User: A cysteine on a helix marks the binding site of this target, a DUF1330 domain-containing protein from Campylobacterales.

Target: MTTYVIGQICITDPVKWTEYKSKVQCTLEPYGGRVLLRGKHIDSFVGTIEYPDIVVIEFDSHENATHWFNSDEYQSIIAIRDKGAKITLHLFQ

Starting minibinder, 87 residues: SNEIEDFFLDMLEEYENSEKPFEEIEKEGKQILKKAEDFARDMLRRRGVSEEEVEKRVKEAMKRNRKQMKELLKKVKERKKERENNQ

Folding the sequences together gives this model.
């Protein structure tokens, strides 16, 4: 069943965040991950948002998304990720 | 996709407010691309992929990032040049 990883992002160091993003692309490929969209908060109809940037990553399955997240490749770049931004990553179907 | 370009355009705004000279910004961008390519090579080599295949896969995987970084750096250079001419 198609699985979406949704990131909510507050960029704290744009250079380090750019480095993370340039590395994350090659970690996704072995697991079939595709960045579906990115967006910036521009307004709210209801409620408040804490982290103004979003990313949506599509996987063919929950298993593929989990294998990607736990991969040595991805785990090796989480330090630069956390230096670049405050982030949450959540799975949806 | 345009999503990476949109992020780089946000960085363009930040660099426009920076007192860094363009040459420093260009060096940082090239270093980011090199680090990303080296990271991808290391991952493929650990999997036992041949050097010929490593170079092919890295070139293909990084093609969009290289294009978008080049376009970012071009826009930064053009905006800094335009500011100098308006002084």
């Amino acid at each position: 069943m198609t699985t979406y990883v949704i990131g909510q992002i507050c960029i704290t160091d744009p250079v380090k965040w750019t480095e993370y993003k340039s590395k994350v692309q090659c970690t996704l490929e072995p697991y079939g991950g595709r960045v579906l969209l990115r967006g910036k908060h521009i307004d709210s109809f209801v409620g408040t948002i804490e982290y103004p940037d979003i990313v949506v990553i599509e996987f063919d399955s929950h298993e593929n998304a989990t294998h990607w997240f736990n991969s040595d490749e991805y785990q090796s770049i989480i330090a630069i990720r956390d230096k670049g931004a405050k982030i949450t990553l959540h799975l949806f179907q | 996709s345009n999503e990476i370009e949109d992020f780089f355009l946000d960085m363009l705004e930040e660099y426009e407010n920076s007192e860094k000279p363009f040459e420093e910004i260009e060096k940082e961008g090239k270093q980011i691309l090199k680090k990303a390519e080296d990271f991808a090579r290391d991952m493929l080599r650990r999997r036992g992929v041949s050097e010929e295949e490593v170079e092919k896969r890295v070139k293909e995987a990084m093609k969009r990032n290289r294009k978008q970084m080049k376009e970012l750096l071009k826009k930064v250079k053009e905006r800094k040049k335009e500011r100098e001419n308006n002084q």

How do they meet?

Model: Every structure and binding outcome here comes from computational prediction, not measurement. The binder's first helix lies against target P14 and T18. Its second runs past target E19 and S22 to that cysteine, C26, and also reaches target P30, E73 and I77.

User: What does N65M do in the binder's third helix?

Model: Predicted binding is essentially unchanged. Neither side chain keeps a contact with the target, and the starting design remains the current lead.

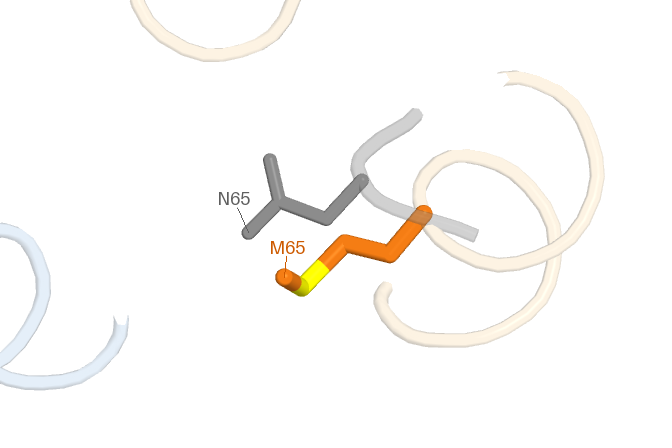
N65M, with the old side chain gray and the new one orange; target residues are blue in close-ups, but none is near enough here. In every panel, a dashed line is a polar contact in that particular model; the description keeps to bonds found in a majority of the models.

User: And A36I, in the second helix?

Model: It is predicted to be tolerated, without gain. Isoleucine rests on target S22 just as alanine does, and binder R46 picks up target E73. Alanine stays.

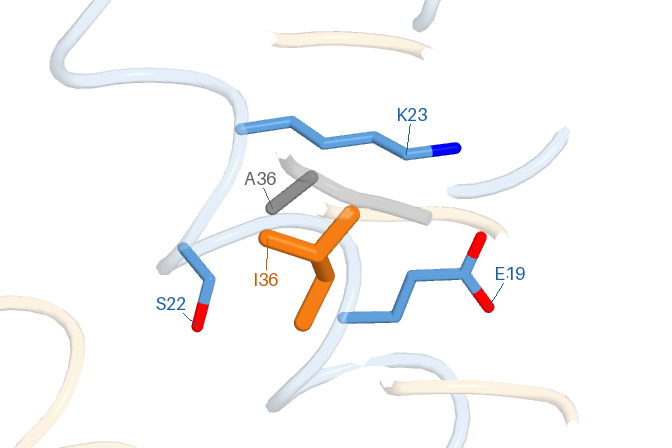
A36I beside target E19, S22 and K23.

User: What about F39L, a turn further along?

Model: This mutation is expected to hurt. Binder F39 nestles among target K23, C26, T27 and I77, whereas the leucine variant cannot be placed reliably. Leucine may be too small to replace the broad ring.

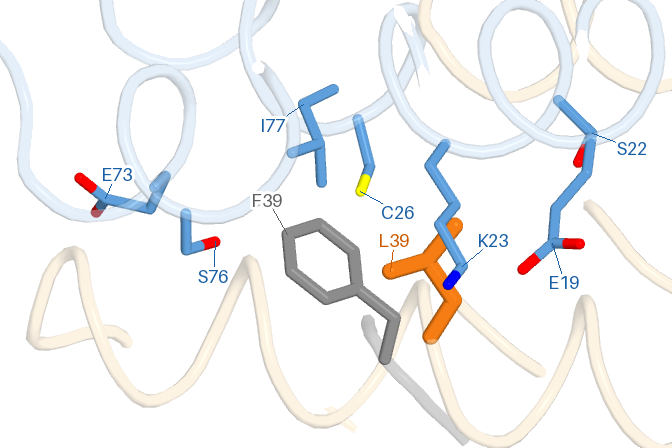
F39L overlaid on the earlier pose, with target residues including K23, C26 and I77.

User: Suppose F7R and F39R come together.

Model: Predicted binding is reduced. In the current lead, first-helix F7 touches target T18 and F39 covers the patch around target C26; with arginines, no dependable pose emerges. Burying charge is probably costly, but the two effects cannot be separated.

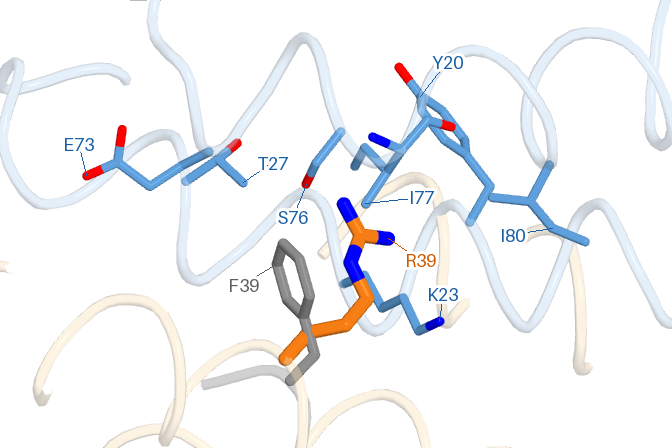
F39R overlaid on the earlier pose, with target residues including K23, T27, E73 and I77.

User: How does A61Y fare in the third helix?

Model: Predicted binding is greatly improved, making this variant the current lead. Alanine has no lasting target contact, while tyrosine hydrogen-bonds to the backbone of target S22. Binder F7 also gains a backbone hydrogen bond with target K21, and binder D10 meets target I11. The larger side chain may help seat the binder's helices, so its own hydrogen bond need not be the cause.

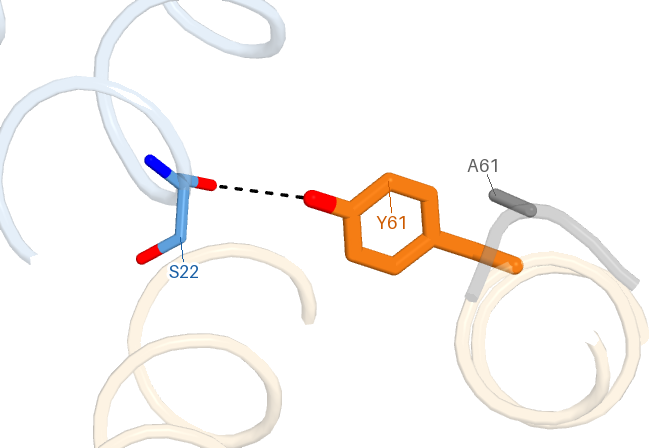
A61Y beside target S22.

User: What happens with F7I and E14Y, both in the first helix?

Model: The pair is expected to help, and both join the current lead. Binder I7 keeps its packing and backbone hydrogen bond with target K21 but lets go of S22. Binder Y14 covers target P14 and V15, where glutamate reaches only P14, and binder D6 gains target R38. A ring plausibly suits the nonpolar proline and valine, though neither mutation can be credited alone.

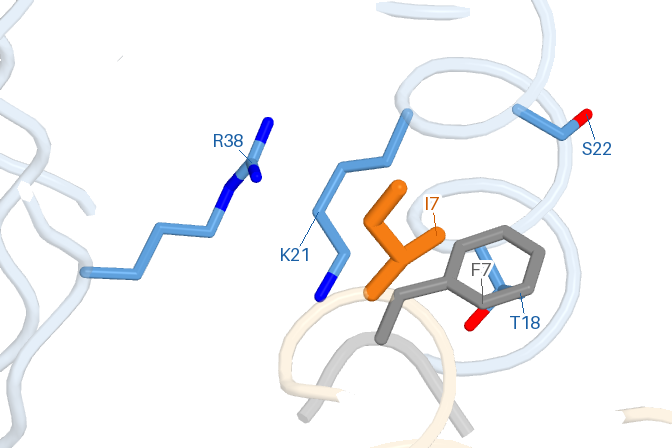
F7I among target T18, K21, S22 and R38.

User: And K35I, in the second helix?

Model: This variant is less likely to bind, by the model. Isoleucine touches target E19 but cannot replace lysine's salt bridge to it, which suggests that the charge matters. Lysine stays.

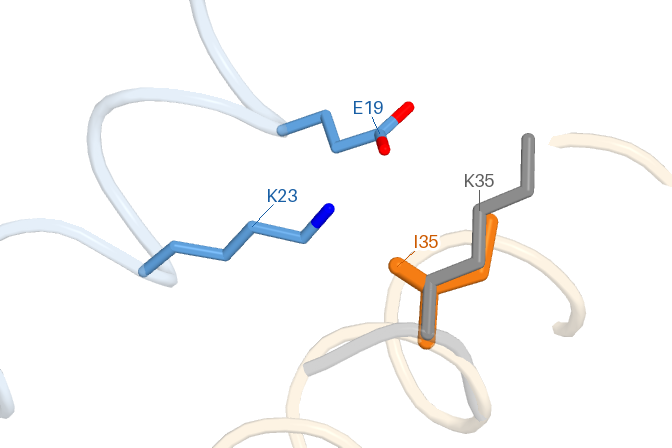
K35I beside target E19 and K23.

User: What does Y15K do in the first helix?

Model: It is predicted to be very damaging. Binder Y15 lies against target V15, whereas lysine finds no steady partner, and neighbouring binder Y14 loses V15 too. Uncovering this hydrophobic spot seems to outweigh a new salt bridge from binder E13 to target K40.

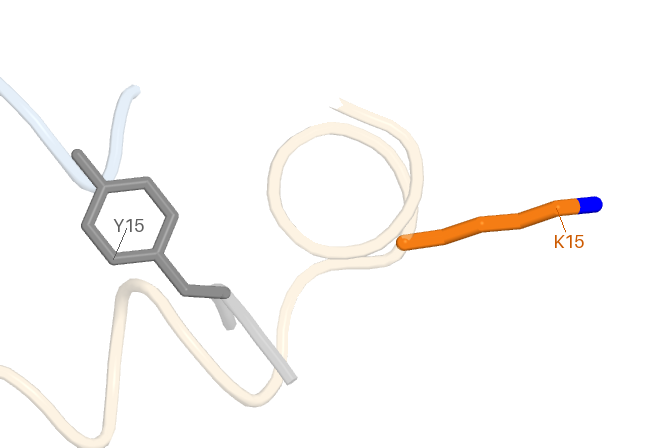
Y15K, with no target residue near enough to draw.

User: How about Y61I?

Model: Predicted binding is about the same, so tyrosine stays. Isoleucine gives up both the hydrogen bond to target S22 and packing against C26, so those contacts appear dispensable. The advantage over alanine may come from hydrophobic bulk supporting the binder itself.

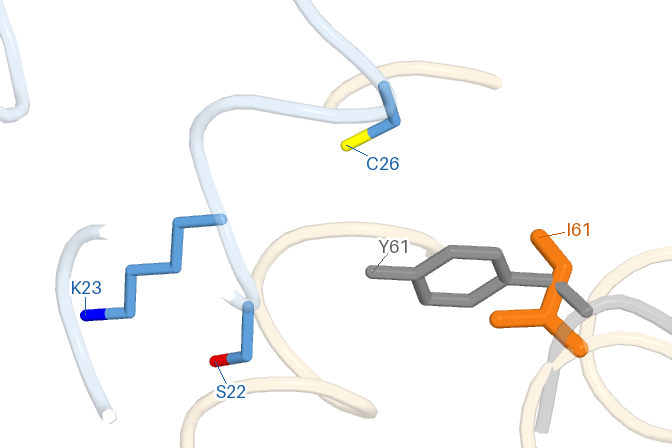
Y61I near target S22, K23 and C26.

User: What follows from R47E, late in the second helix?

Model: It is expected to hurt. Arginine leans on target P30, glutamate loses that contact, and the pose shifts. Binder D6 and I7 lose their backbone hydrogen bonds with target K21, although D6 gains salt bridges to target K21 and R38. The long arginine may steady this end of the interface.

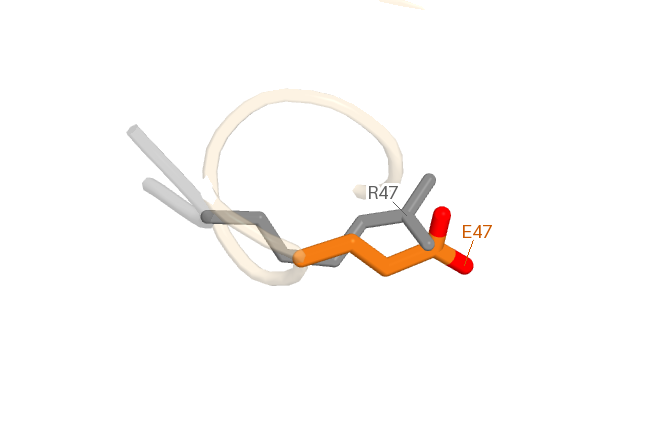
R47E, with no target residue close enough to show.

User: And F39A?

Model: Predicted binding is sharply reduced. Alanine touches only target S22, abandoning K23, C26, T27 and I77. The binder shifts, losing its backbone hydrogen bonds with target K21 and the contact between its F8 and target T18. The ring appears to anchor the whole arrangement.

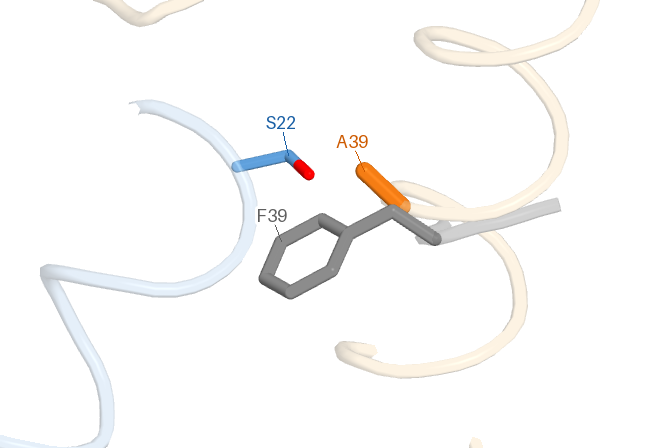
F39A beside target S22.

User: What about M11K, in the first helix?

Model: By the model, this variant is far less likely to bind. Methionine rests on target T18, while lysine reaches target I11 and forms a salt bridge with D53, close to the target's positive K21. Repulsion and lost nonpolar packing probably outweigh the new charge pair.

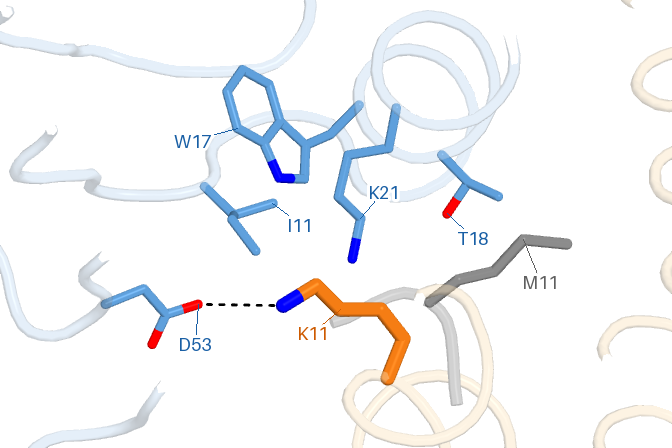
M11K among target I11, W17, T18, K21 and D53.

User: And M11L at the same position?

Model: Leucine is predicted to be advantageous and enters the current lead. It keeps target T18 and adds V15, while binder I32 moves from target E19 onto those same residues. A compact, branched hydrophobic side chain seems to fit this surface more snugly.

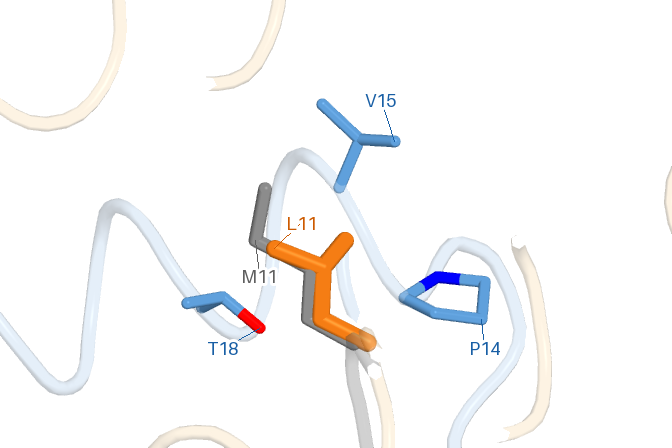
M11L beside target P14, V15 and T18.

User: What does Y14F change?

Model: Predicted binding is much the same. Either ring covers target P14 and V15, suggesting that the hydroxyl adds little. The current lead keeps tyrosine.

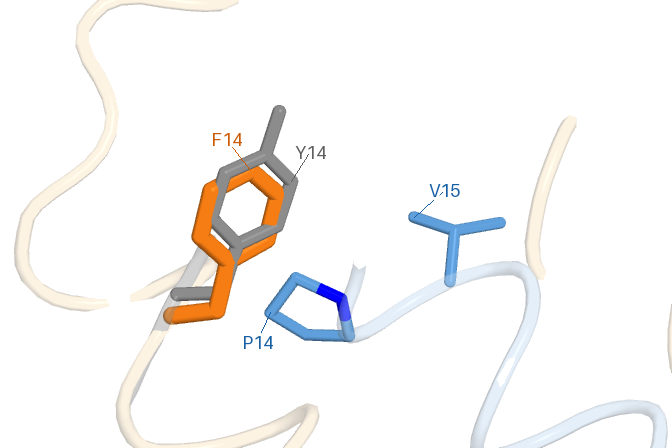
Y14F beside target P14 and V15.

User: How do K35E and F39V fare together?

Model: They are expected to hurt badly. Binder E35 pairs with target K23 but now faces a like charge in target E19, lysine's former partner. Binder V39 retains only target K23 from the ring's contacts. Both mutations could contribute, in unknown shares.

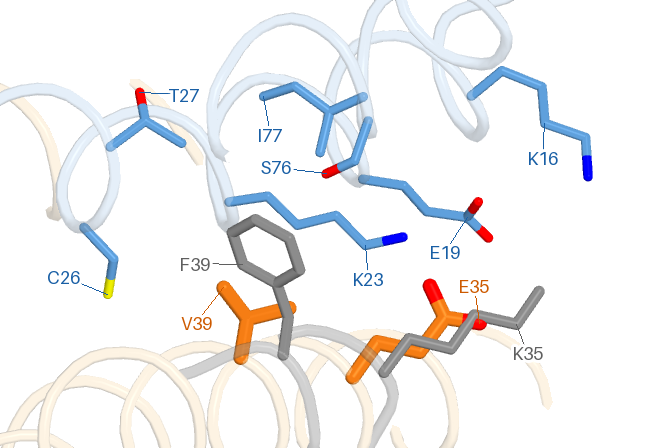
F39V and K35E, with target residues including E19, K23, C26 and I77.

User: What about L11Y?

Model: Predicted binding is reduced. Tyrosine still touches target V15 and T18, but binder Y14 and I32 lose target V15, and binder Y61 loses its hydrogen bond to target S22. The ring may crowd its neighbours, and leucine stays.

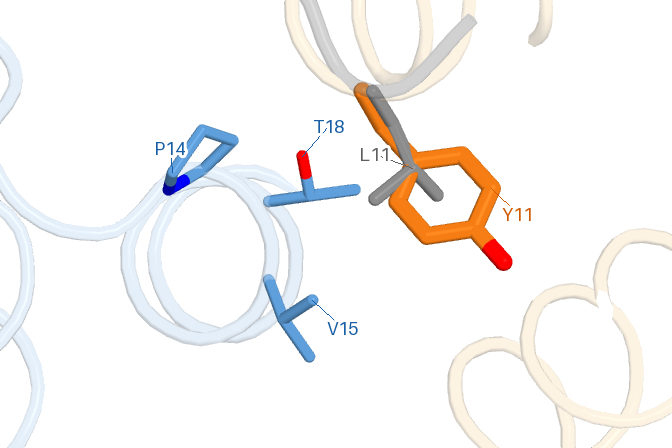
L11Y beside target P14, V15 and T18.

User: And I7M?

Model: It is predicted to be tolerated, leaving the current lead in place. Methionine preserves the packing and backbone hydrogen bond with target K21 and adds S22, to no evident benefit.

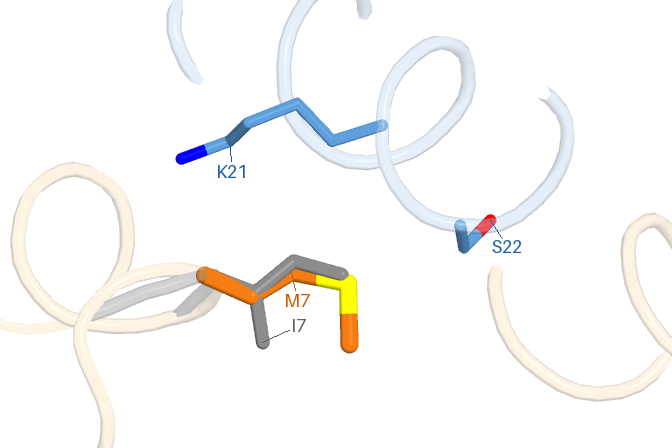
I7M beside target K21 and S22.

User: Which design ranks highest overall?

Model: The variant carrying F7I, M11L, E14Y and A61Y, whose predicted binding is greatly improved over the start and whose interface is modelled with confidence.

Its sequence: SNEIEDIFLDLLEYYENSEKPFEEIEKEGKQILKKAEDFARDMLRRRGVSEEEVEKRVKEYMKRNRKQMKELLKKVKERKKERENNQ

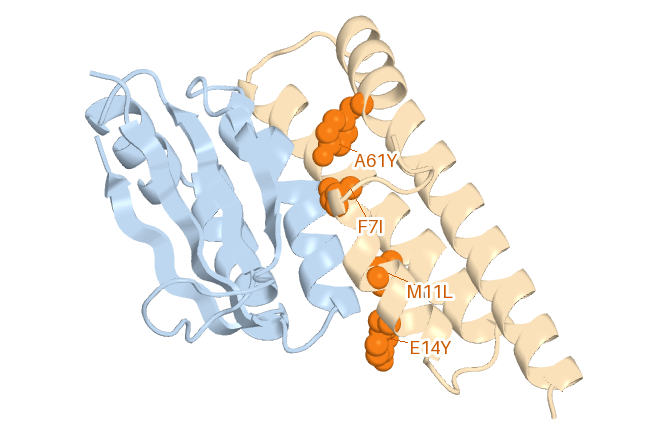
The final complex, with the target pale blue, the binder pale orange and side chains that differ from the start as orange spheres.

User: So what does this target want from a binder?

Model: The predictions favor covering two patches with nonpolar side chains. Target K23, C26, T27 and I77 are best served by phenylalanine at binder position 39. Target P14, V15 and T18 favor leucine at binder position 11, tyrosine at 15 and probably an aromatic ring at 14.

Around these patches, the predictions favor binder K35 opposite target E19 and binder R47 against target P30. Binder position 61 does better with bulk than with alanine, taking tyrosine or isoleucine, while position 7 accepts isoleucine or methionine beside target K21.

They argue against shrinking binder position 39, placing lysine at 11 or 15, enlarging 11 to tyrosine, removing the positive charge at 35 and putting glutamate at 47. In these models, a new salt bridge does not make up for lost packing.